# Engineering a nanobody against a bacterial DUF86 domain-containing protein

Target, the DUF86 domain-containing protein: MSSKPRKWKFRLRHVLEAIDRIEAYTSGLTVDQMAADRQRLDAVVWNLTVIGEAVRHIPDTVVSSYPEVPWSQMRGIRNRIVHEYDRLDTDIIWNVVQNELPPLIPVLQRILLEAAE

Starting nanobody, numbered sequentially: EVQLLESGGGLVQAGDSLRLSCAASGRTSSIFAMGWFRQAPGKEREFVAAISWLSGSTYYADSVKGRFTISRDNAKNTVYLQMNSLKPEDTAIYYCAASDKLLGPQPMRESDYDYWGQGTQVTVSS

The predicted pose of the binder on its target:
Amino acid sequence: MSSKPRKWKFRLRHVLEAIDRIEAYTSGLTVDQMAADRQRLDAVVWNLTVIGEAVRHIPDTVVSSYPEVPWSQMRGIRNRIVHEYDRLDTDIIWNVVQNELPPLIPVLQRILLEAAE
Amino acid sequence: EVQLLESGGGLVQAGDSLRLSCAASGRTSSIFAMGWFRQAPGKEREFVAAISWLSGSTYYADSVKGRFTISRDNAKNTVYLQMNSLKPEDTAIYYCAASDKLLGPQPMRESDYDYWGQGTQVTVSS
């Protein structure tokens, strides 16, 4: 047994769960409807920070094994959303939610399937 | 600092293909998008193509759709522009650009990009 428990796999599952929550919160909406609902927008932004925090705990050995994954950019989503704006740019958040996050799902799922337990 | 180095420019005949490369170095972990602009003599610099570093989503100017393909290699911090069916109108200096901001829905303005290469000349003769 090489390790127990595999904490980094739980971190990837946390990322996938956060993406799934974001999709559930925004499914069937327009950008204007998301932007008008402050509680929903805050929940979306919170889950973006969950993604960044979870990836921060992924070991360097895993990061090096999957260089095609944008690990640094995933860690940085929170800082780009929060640091650059006192006000949230809802068009950027919408583009992230609609176009940037979904392609990550199959990549991360493959990593979970390939990794030793 | 991010430094961008273009390569692959040159002189070709109409109908030929050419592939441009742009390698990023320095603080590459801050890059969220890379793309290409071009400037023909006497004209404004115009958007050509861009790719998101996070998702791999691509964006193209209407004038190049179907002929040009942008792609990336995240491990090498490199973006490529495959230019097929080249026309004399494609003659320009091609500039690589990079952004340390998340892309909006239309990342086609020069102001969306923070870092620029020196440019590489593409000349298409008839």

All structures and binding outcomes here are computed predictions, untested by experiment.

## CDR2 and target Glu100

Design 1 introduces Trp53→Gly/Leu54→Tyr/Asp100→Val/Gly104→Val, and predicted affinity falls sharply against the starting nanobody, the initial reference. Binder Leu54 normally nestles among target Pro70, Gln73, Met74, Ile77 and Glu100. Tyrosine may be too bulky for this partly hydrophobic site, but the variant cannot be placed reliably, and any of the four mutations could contribute.

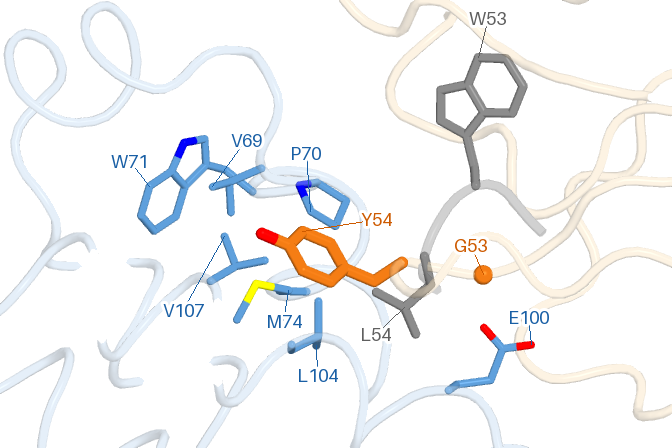
Leu54→Tyr/Trp53→Gly overlaid on the reference pose near target Pro70, Met74 and Glu100, with old side chains gray, new ones orange and target residues blue. The close-ups each come from a single predicted structure, whose polar contacts are dashed; a bond that most other predictions lack is treated as absent in the text.

With Ser55→Asn/Tyr59→Trp, design 2 has much weaker predicted binding. Binder Ser55 hydrogen-bonds to target Glu100 through both backbone and hydroxyl, whereas Tyr59 only grazes the target. The longer asparagine may spoil that paired geometry, although no dependable complex emerges to confirm it.

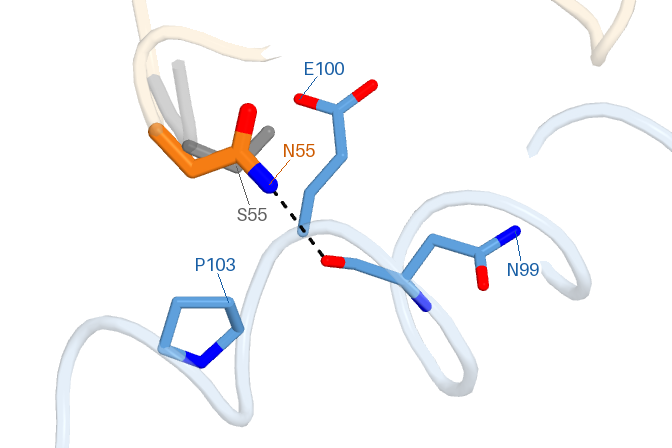
Ser55→Asn beside target Asn99, Glu100 and Pro103.

Design 3, Ser30→Tyr/Ser52→Gly/Ser55→Glu/Ser57→Asp, lowers predicted affinity steeply. It removes the hydroxyls of binder Ser52 and Ser55, both bonded to target Glu100, and adds two carboxylates near that acidic residue. Lost bonds and charge repulsion are plausible causes, though the new contacts are uncertain.

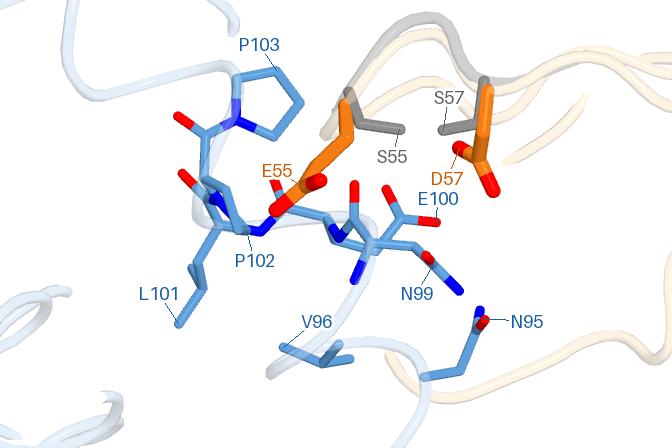
Ser55→Glu/Ser57→Asp overlaid on the reference pose near target Asn99 and Glu100.

## The loops around target Gln73, Asn95 and Glu100

Design 4 carries Ser30→Pro/Trp53→Glu, and predicted affinity rises. Binder position 30 trades a backbone hydrogen bond to target Arg80 for packing against target Ser72 and Gln73, and proline may also stiffen CDR1. Binder Glu53 rests against Gln73 as tryptophan did, so that contact needs no aromatic ring. Both mutations pass into the new reference.

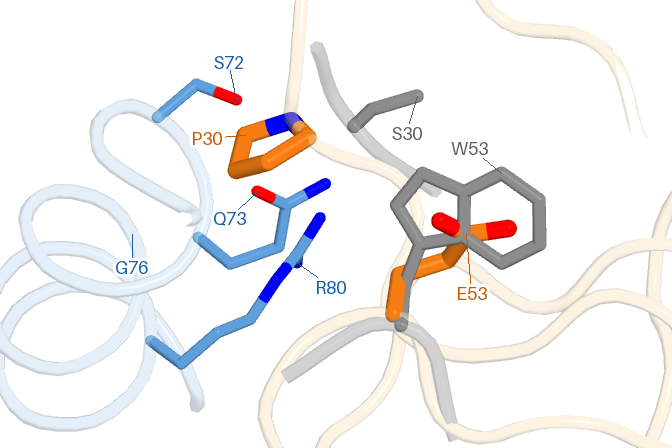
Ser30→Pro/Trp53→Glu with target Ser72, Gln73 and Arg80.

In design 5, Leu54→Lys/Ser55→Tyr/Gly104→Ala/Pro105→Gln makes predicted binding far weaker. No reliable arrangement is found, but lysine would bring a charge into leucine's partly nonpolar site, and tyrosine could crowd target Glu100. The CDR3 mutations also alter two residues that contact target Asn95.

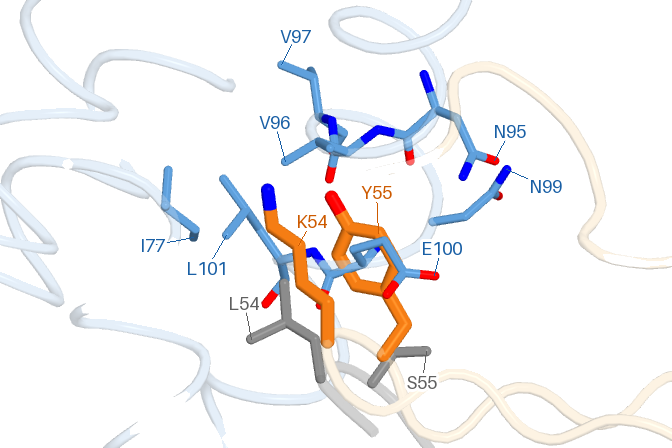
Leu54→Lys/Ser55→Tyr superimposed on the reference pose near target Ile77, Val96 and Glu100.

Design 6 makes the mutations Glu53→Asp/Leu102→Ile, and predicted affinity drops substantially. Binder Asp53 still meets target Gln73, while Ile102 keeps leucine's contacts with target Arg80 and Val96 and adds Ile92. However, binder Gly104 loses its backbone hydrogen bond to target Asn95. The β-branched isoleucine may shift CDR3, although the contacts hardly explain so large a loss.

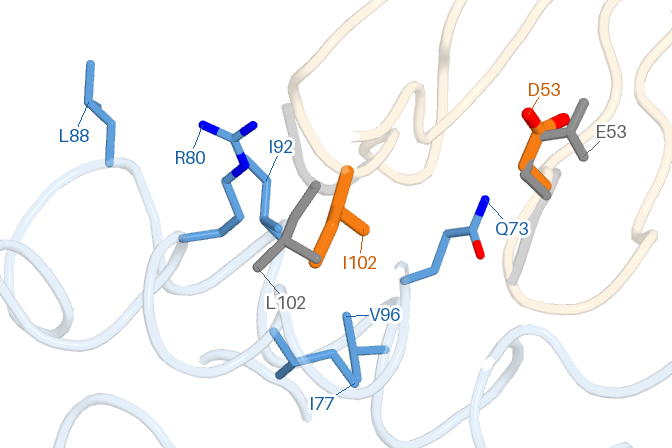
Leu102→Ile/Glu53→Asp with target Gln73, Arg80, Ile92 and Val96.

For design 7, Pro30→Gly/Ser55→Pro, predicted binding is much weaker. Glycine removes the ring that lies against target Ser72 and Gln73, and proline at 55 has neither a hydroxyl nor a backbone NH to offer target Glu100. Either could explain why the nanobody finds no convincing position.

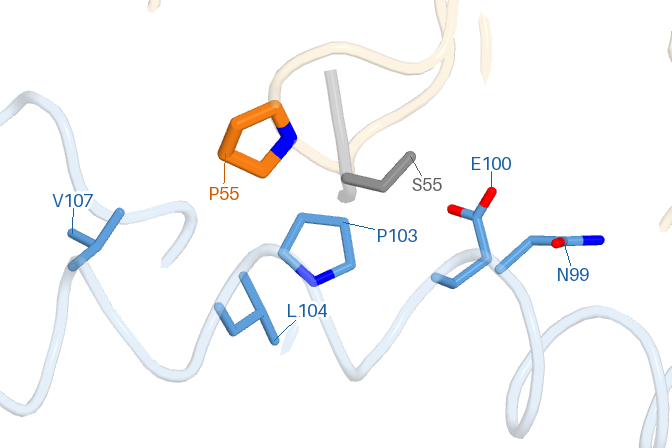
Ser55→Pro overlaid on the reference pose near target Glu100 and Pro103.

Design 8 combines Ser29→Ala/Phe32→Tyr/Ala33→Leu/Ser57→Asn, and predicted binding is stronger. Binder Tyr32 preserves the ring packing against target Gln73 and Arg80, while its hydroxyl adds hydrogen bonds to the target backbone at Gln73 and Ile77. Binder Asn57 bonds to the backbone of target Asn99, which serine scarcely reached. Positions 29 and 33 make little or no contact, so the new bonds are the likelier cause, though neither mutation is tested alone. This design becomes the reference.

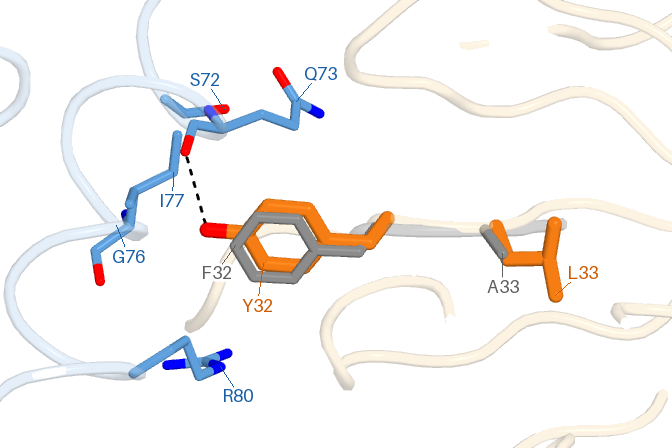
Phe32→Tyr/Ala33→Leu with target Gln73, Gly76, Ile77 and Arg80.

Tyr32→Phe/Leu54→Met/Tyr59→Ile/Leu102→Asp, design 9, brings a large fall in predicted affinity. The binder gives up the Tyr32 hydroxyl, reshapes the closely fitted side chain at 54, and loses the leucine lying against target Arg80. Without a trustworthy model of the complex, these effects cannot be ranked.

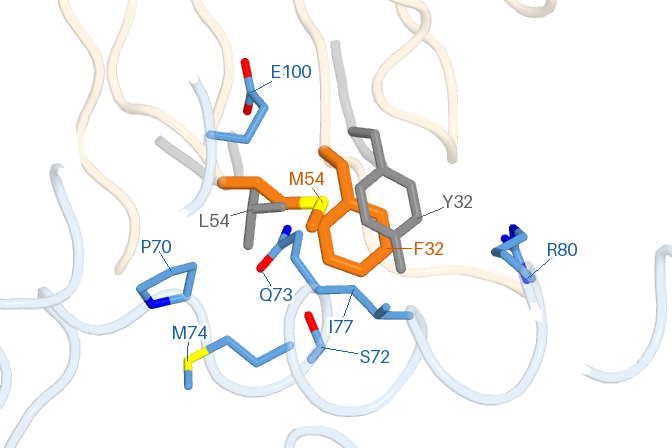
Leu54→Met/Tyr32→Phe superimposed on the reference pose near target Pro70, Gln73 and Ile77.

## CDR3 and CDR2 along target Asn95 to Glu100

In design 10, Leu103→Phe/Pro105→Thr raises predicted affinity. Binder Phe103 retains the backbone hydrogen bond to target Asn95 and adds packing against target Glu100. Binder Thr105 settles against Asn95, which proline only brushed. The pair appears to cover this helical surface more fully, and both mutations join the reference.

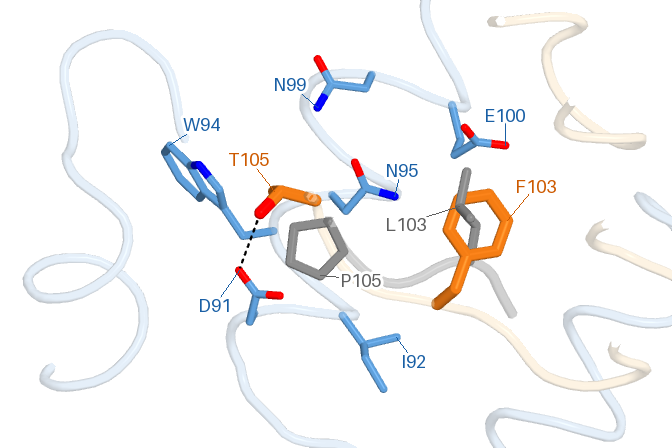
Leu103→Phe/Pro105→Thr with target Ile92, Asn95 and Glu100.

Design 11 introduces Arg27→Pro/Ser55→Ile/Phe103→Leu/Thr105→Tyr, and predicted binding weakens greatly. Isoleucine cannot replace the serine hydroxyl's bond to target Glu100, and the binder also loses the ring packed against that residue. The new geometry is unresolved, but Leu103 served in earlier references, so its return is unlikely to be the whole cause.

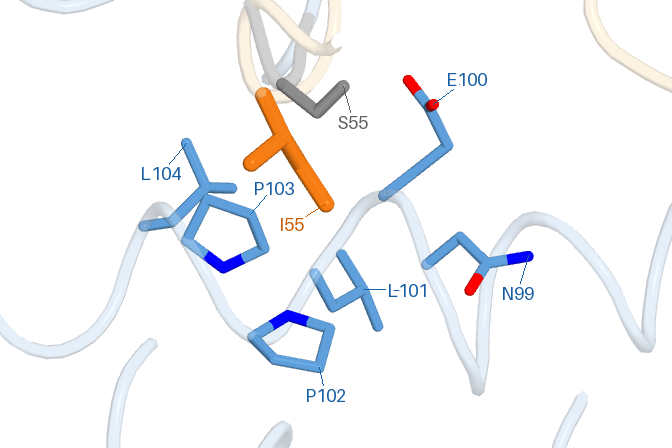
Ser55→Ile overlaid on the reference pose near target Asn99, Glu100 and Pro103.

With Ile31→Ser/Ser52→Arg/Leu54→Tyr/Ser55→His in design 12, predicted affinity falls a long way. Both binder serines that bond to target Glu100 give way to large residues, as does Leu54 between them. Arginine could in principle pair with glutamate, but no credible complex forms, perhaps because CDR2 is overcrowded.

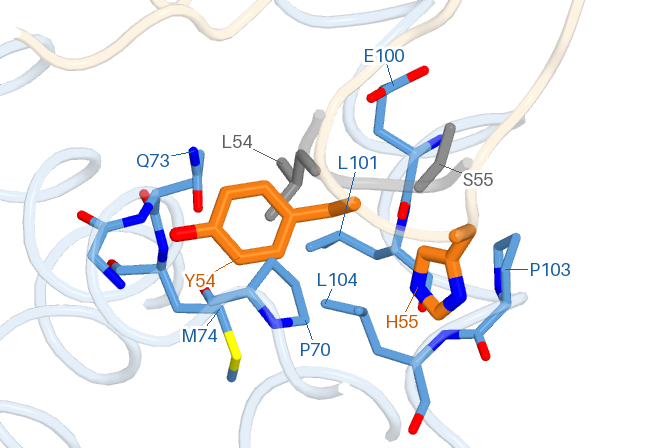
Leu54→Tyr/Ser55→His superimposed on the reference pose near target Pro70, Met74 and Glu100.

## Contacts from target Gln73 and Arg80 across to Glu100

Design 13, Pro30→Gly/Tyr32→Asp, has far weaker predicted binding. In the reference, both binder rings lean on target Gln73, and Tyr32 bonds to the target backbone at Gln73, Gly76 and Ile77. Neither replacement holds a steady contact and the nanobody sits differently, suggesting that these rings help to orient it.

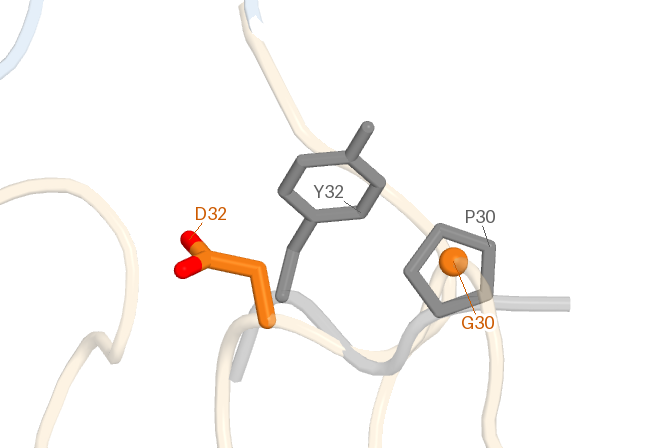
Tyr32→Asp/Pro30→Gly with the reference binder overlaid on the new pose and no target residue close enough to draw.

Design 14 carries Leu102→Gln/Thr105→Ile, and predicted affinity declines sharply. Binder Leu102 lay against target Arg80 and Val96, but in the altered pose Gln102 meets target Pro70 and Gln73. Position 105 exchanges packing on target Asn95 for backbone bonds to Asn95 and Glu100. New hydrogen bonds thus need not compensate for a displaced interface.

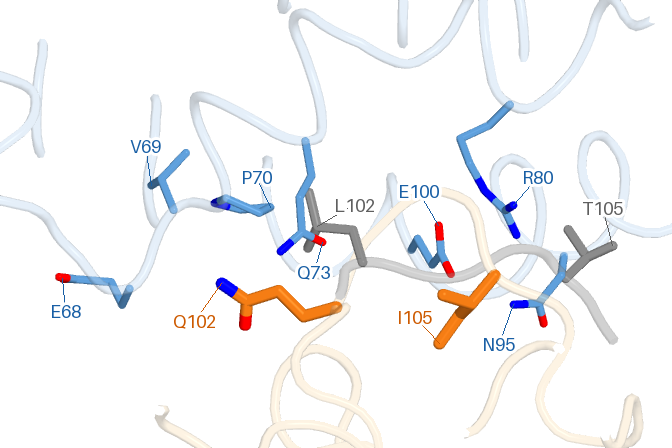
Leu102→Gln/Thr105→Ile near target Pro70, Gln73 and Asn95, with the reference binder overlaid on the new pose.

For design 15, Ser52→Asn/Glu53→Ser/Leu54→Tyr/Met108→Phe, predicted binding is much weaker. The nanobody shifts, its residues 52 and 53 release target Glu100 and Gln73, and position 108 still makes no steady contact. Binder Tyr54 touches target Leu104 instead of filling leucine's site, consistent with a ring too large to fit there.

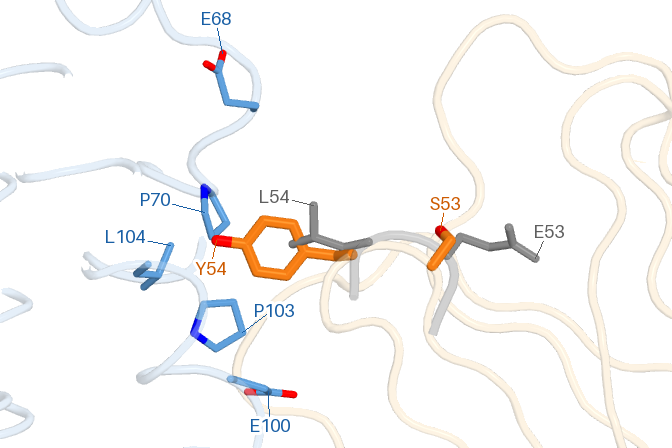
Leu54→Tyr/Glu53→Ser near target Pro70, Glu100 and Leu104, with the reference binder superimposed on the new pose.

In design 16, Ala29→Gln/Tyr32→Gln sends predicted affinity steeply down. The binding orientation changes, and neither glutamine engages the target consistently. Since binder Ala29 only skimmed target Arg80, losing the ring and hydroxyl of Tyr32 is the more probable cause.

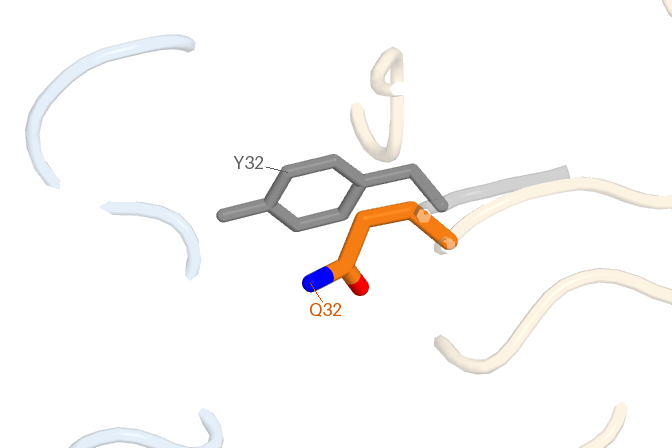
Tyr32→Gln with the reference binder overlaid on the new pose and no target residue within drawing range.

Design 17 pairs Ser55→Arg/Phe103→His, and predicted binding is far weaker. Both original residues contact target Glu100. Despite its complementary charge, arginine is probably too long to reproduce serine's close bonds, and histidine offers a smaller, more polar ring. The variant's placement is too uncertain to check either idea.

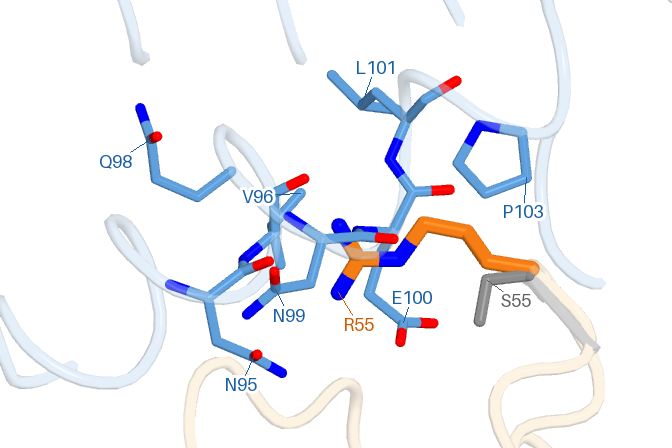
Ser55→Arg overlaid on the reference pose near target Asn99, Glu100 and Pro103.

## The whole interface

Design 10 is the best overall, with far stronger predicted binding than the start and a confidently modelled interface. It accumulates Ser29→Ala/Ser30→Pro/Phe32→Tyr/Ala33→Leu/Trp53→Glu/Ser57→Asn/Leu103→Phe/Pro105→Thr.

Final sequence: EVQLLESGGGLVQAGDSLRLSCAASGRTAPIYLMGWFRQAPGKEREFVAAISELSGNTYYADSVKGRFTISRDNAKNTVYLQMNSLKPEDTAIYYCAASDKLFGTQPMRESDYDYWGQGTQVTVSS

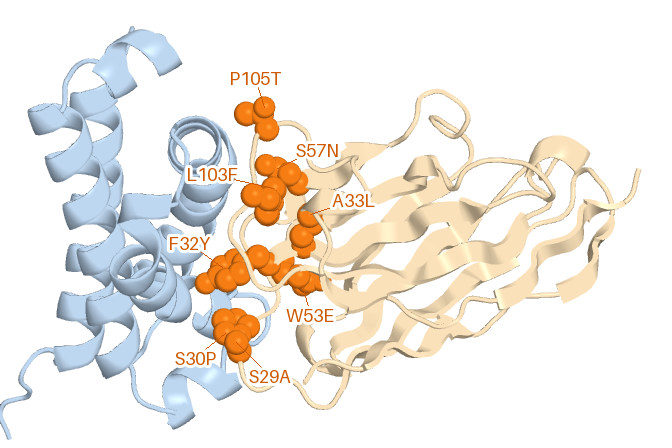
The final complex, with the target pale blue, the binder pale orange and side chains that differ from the start as orange spheres.

In CDR2, the predictions favor small hydroxyl-bearing serines at 52 and 55 to hold target Glu100, and leucine at 54 to fit among target Pro70, Met74 and Ile77. Alongside them, binder Glu53 rests on target Gln73, and Asn57 reaches the target backbone. In CDR1, they favor Pro30 and Tyr32, which combine ring packing around target Gln73 with a hydroxyl for backbone bonds. In CDR3, they favor nonpolar Leu102 against target Arg80 and Val96, followed by Phe103, Gly104 and Thr105, which engage target Asn95 through backbone bonds and packing.

The predictions disfavor larger residues or proline at binder position 55, bulk or charge at 54, nonaromatic polar residues at 32, and replacement of Ser52 or Leu102. Because every design changes several residues, these preferences are inferred from combinations. Together they suggest preserving the compact core around target Glu100 while adding packing and hydrogen bonds around it.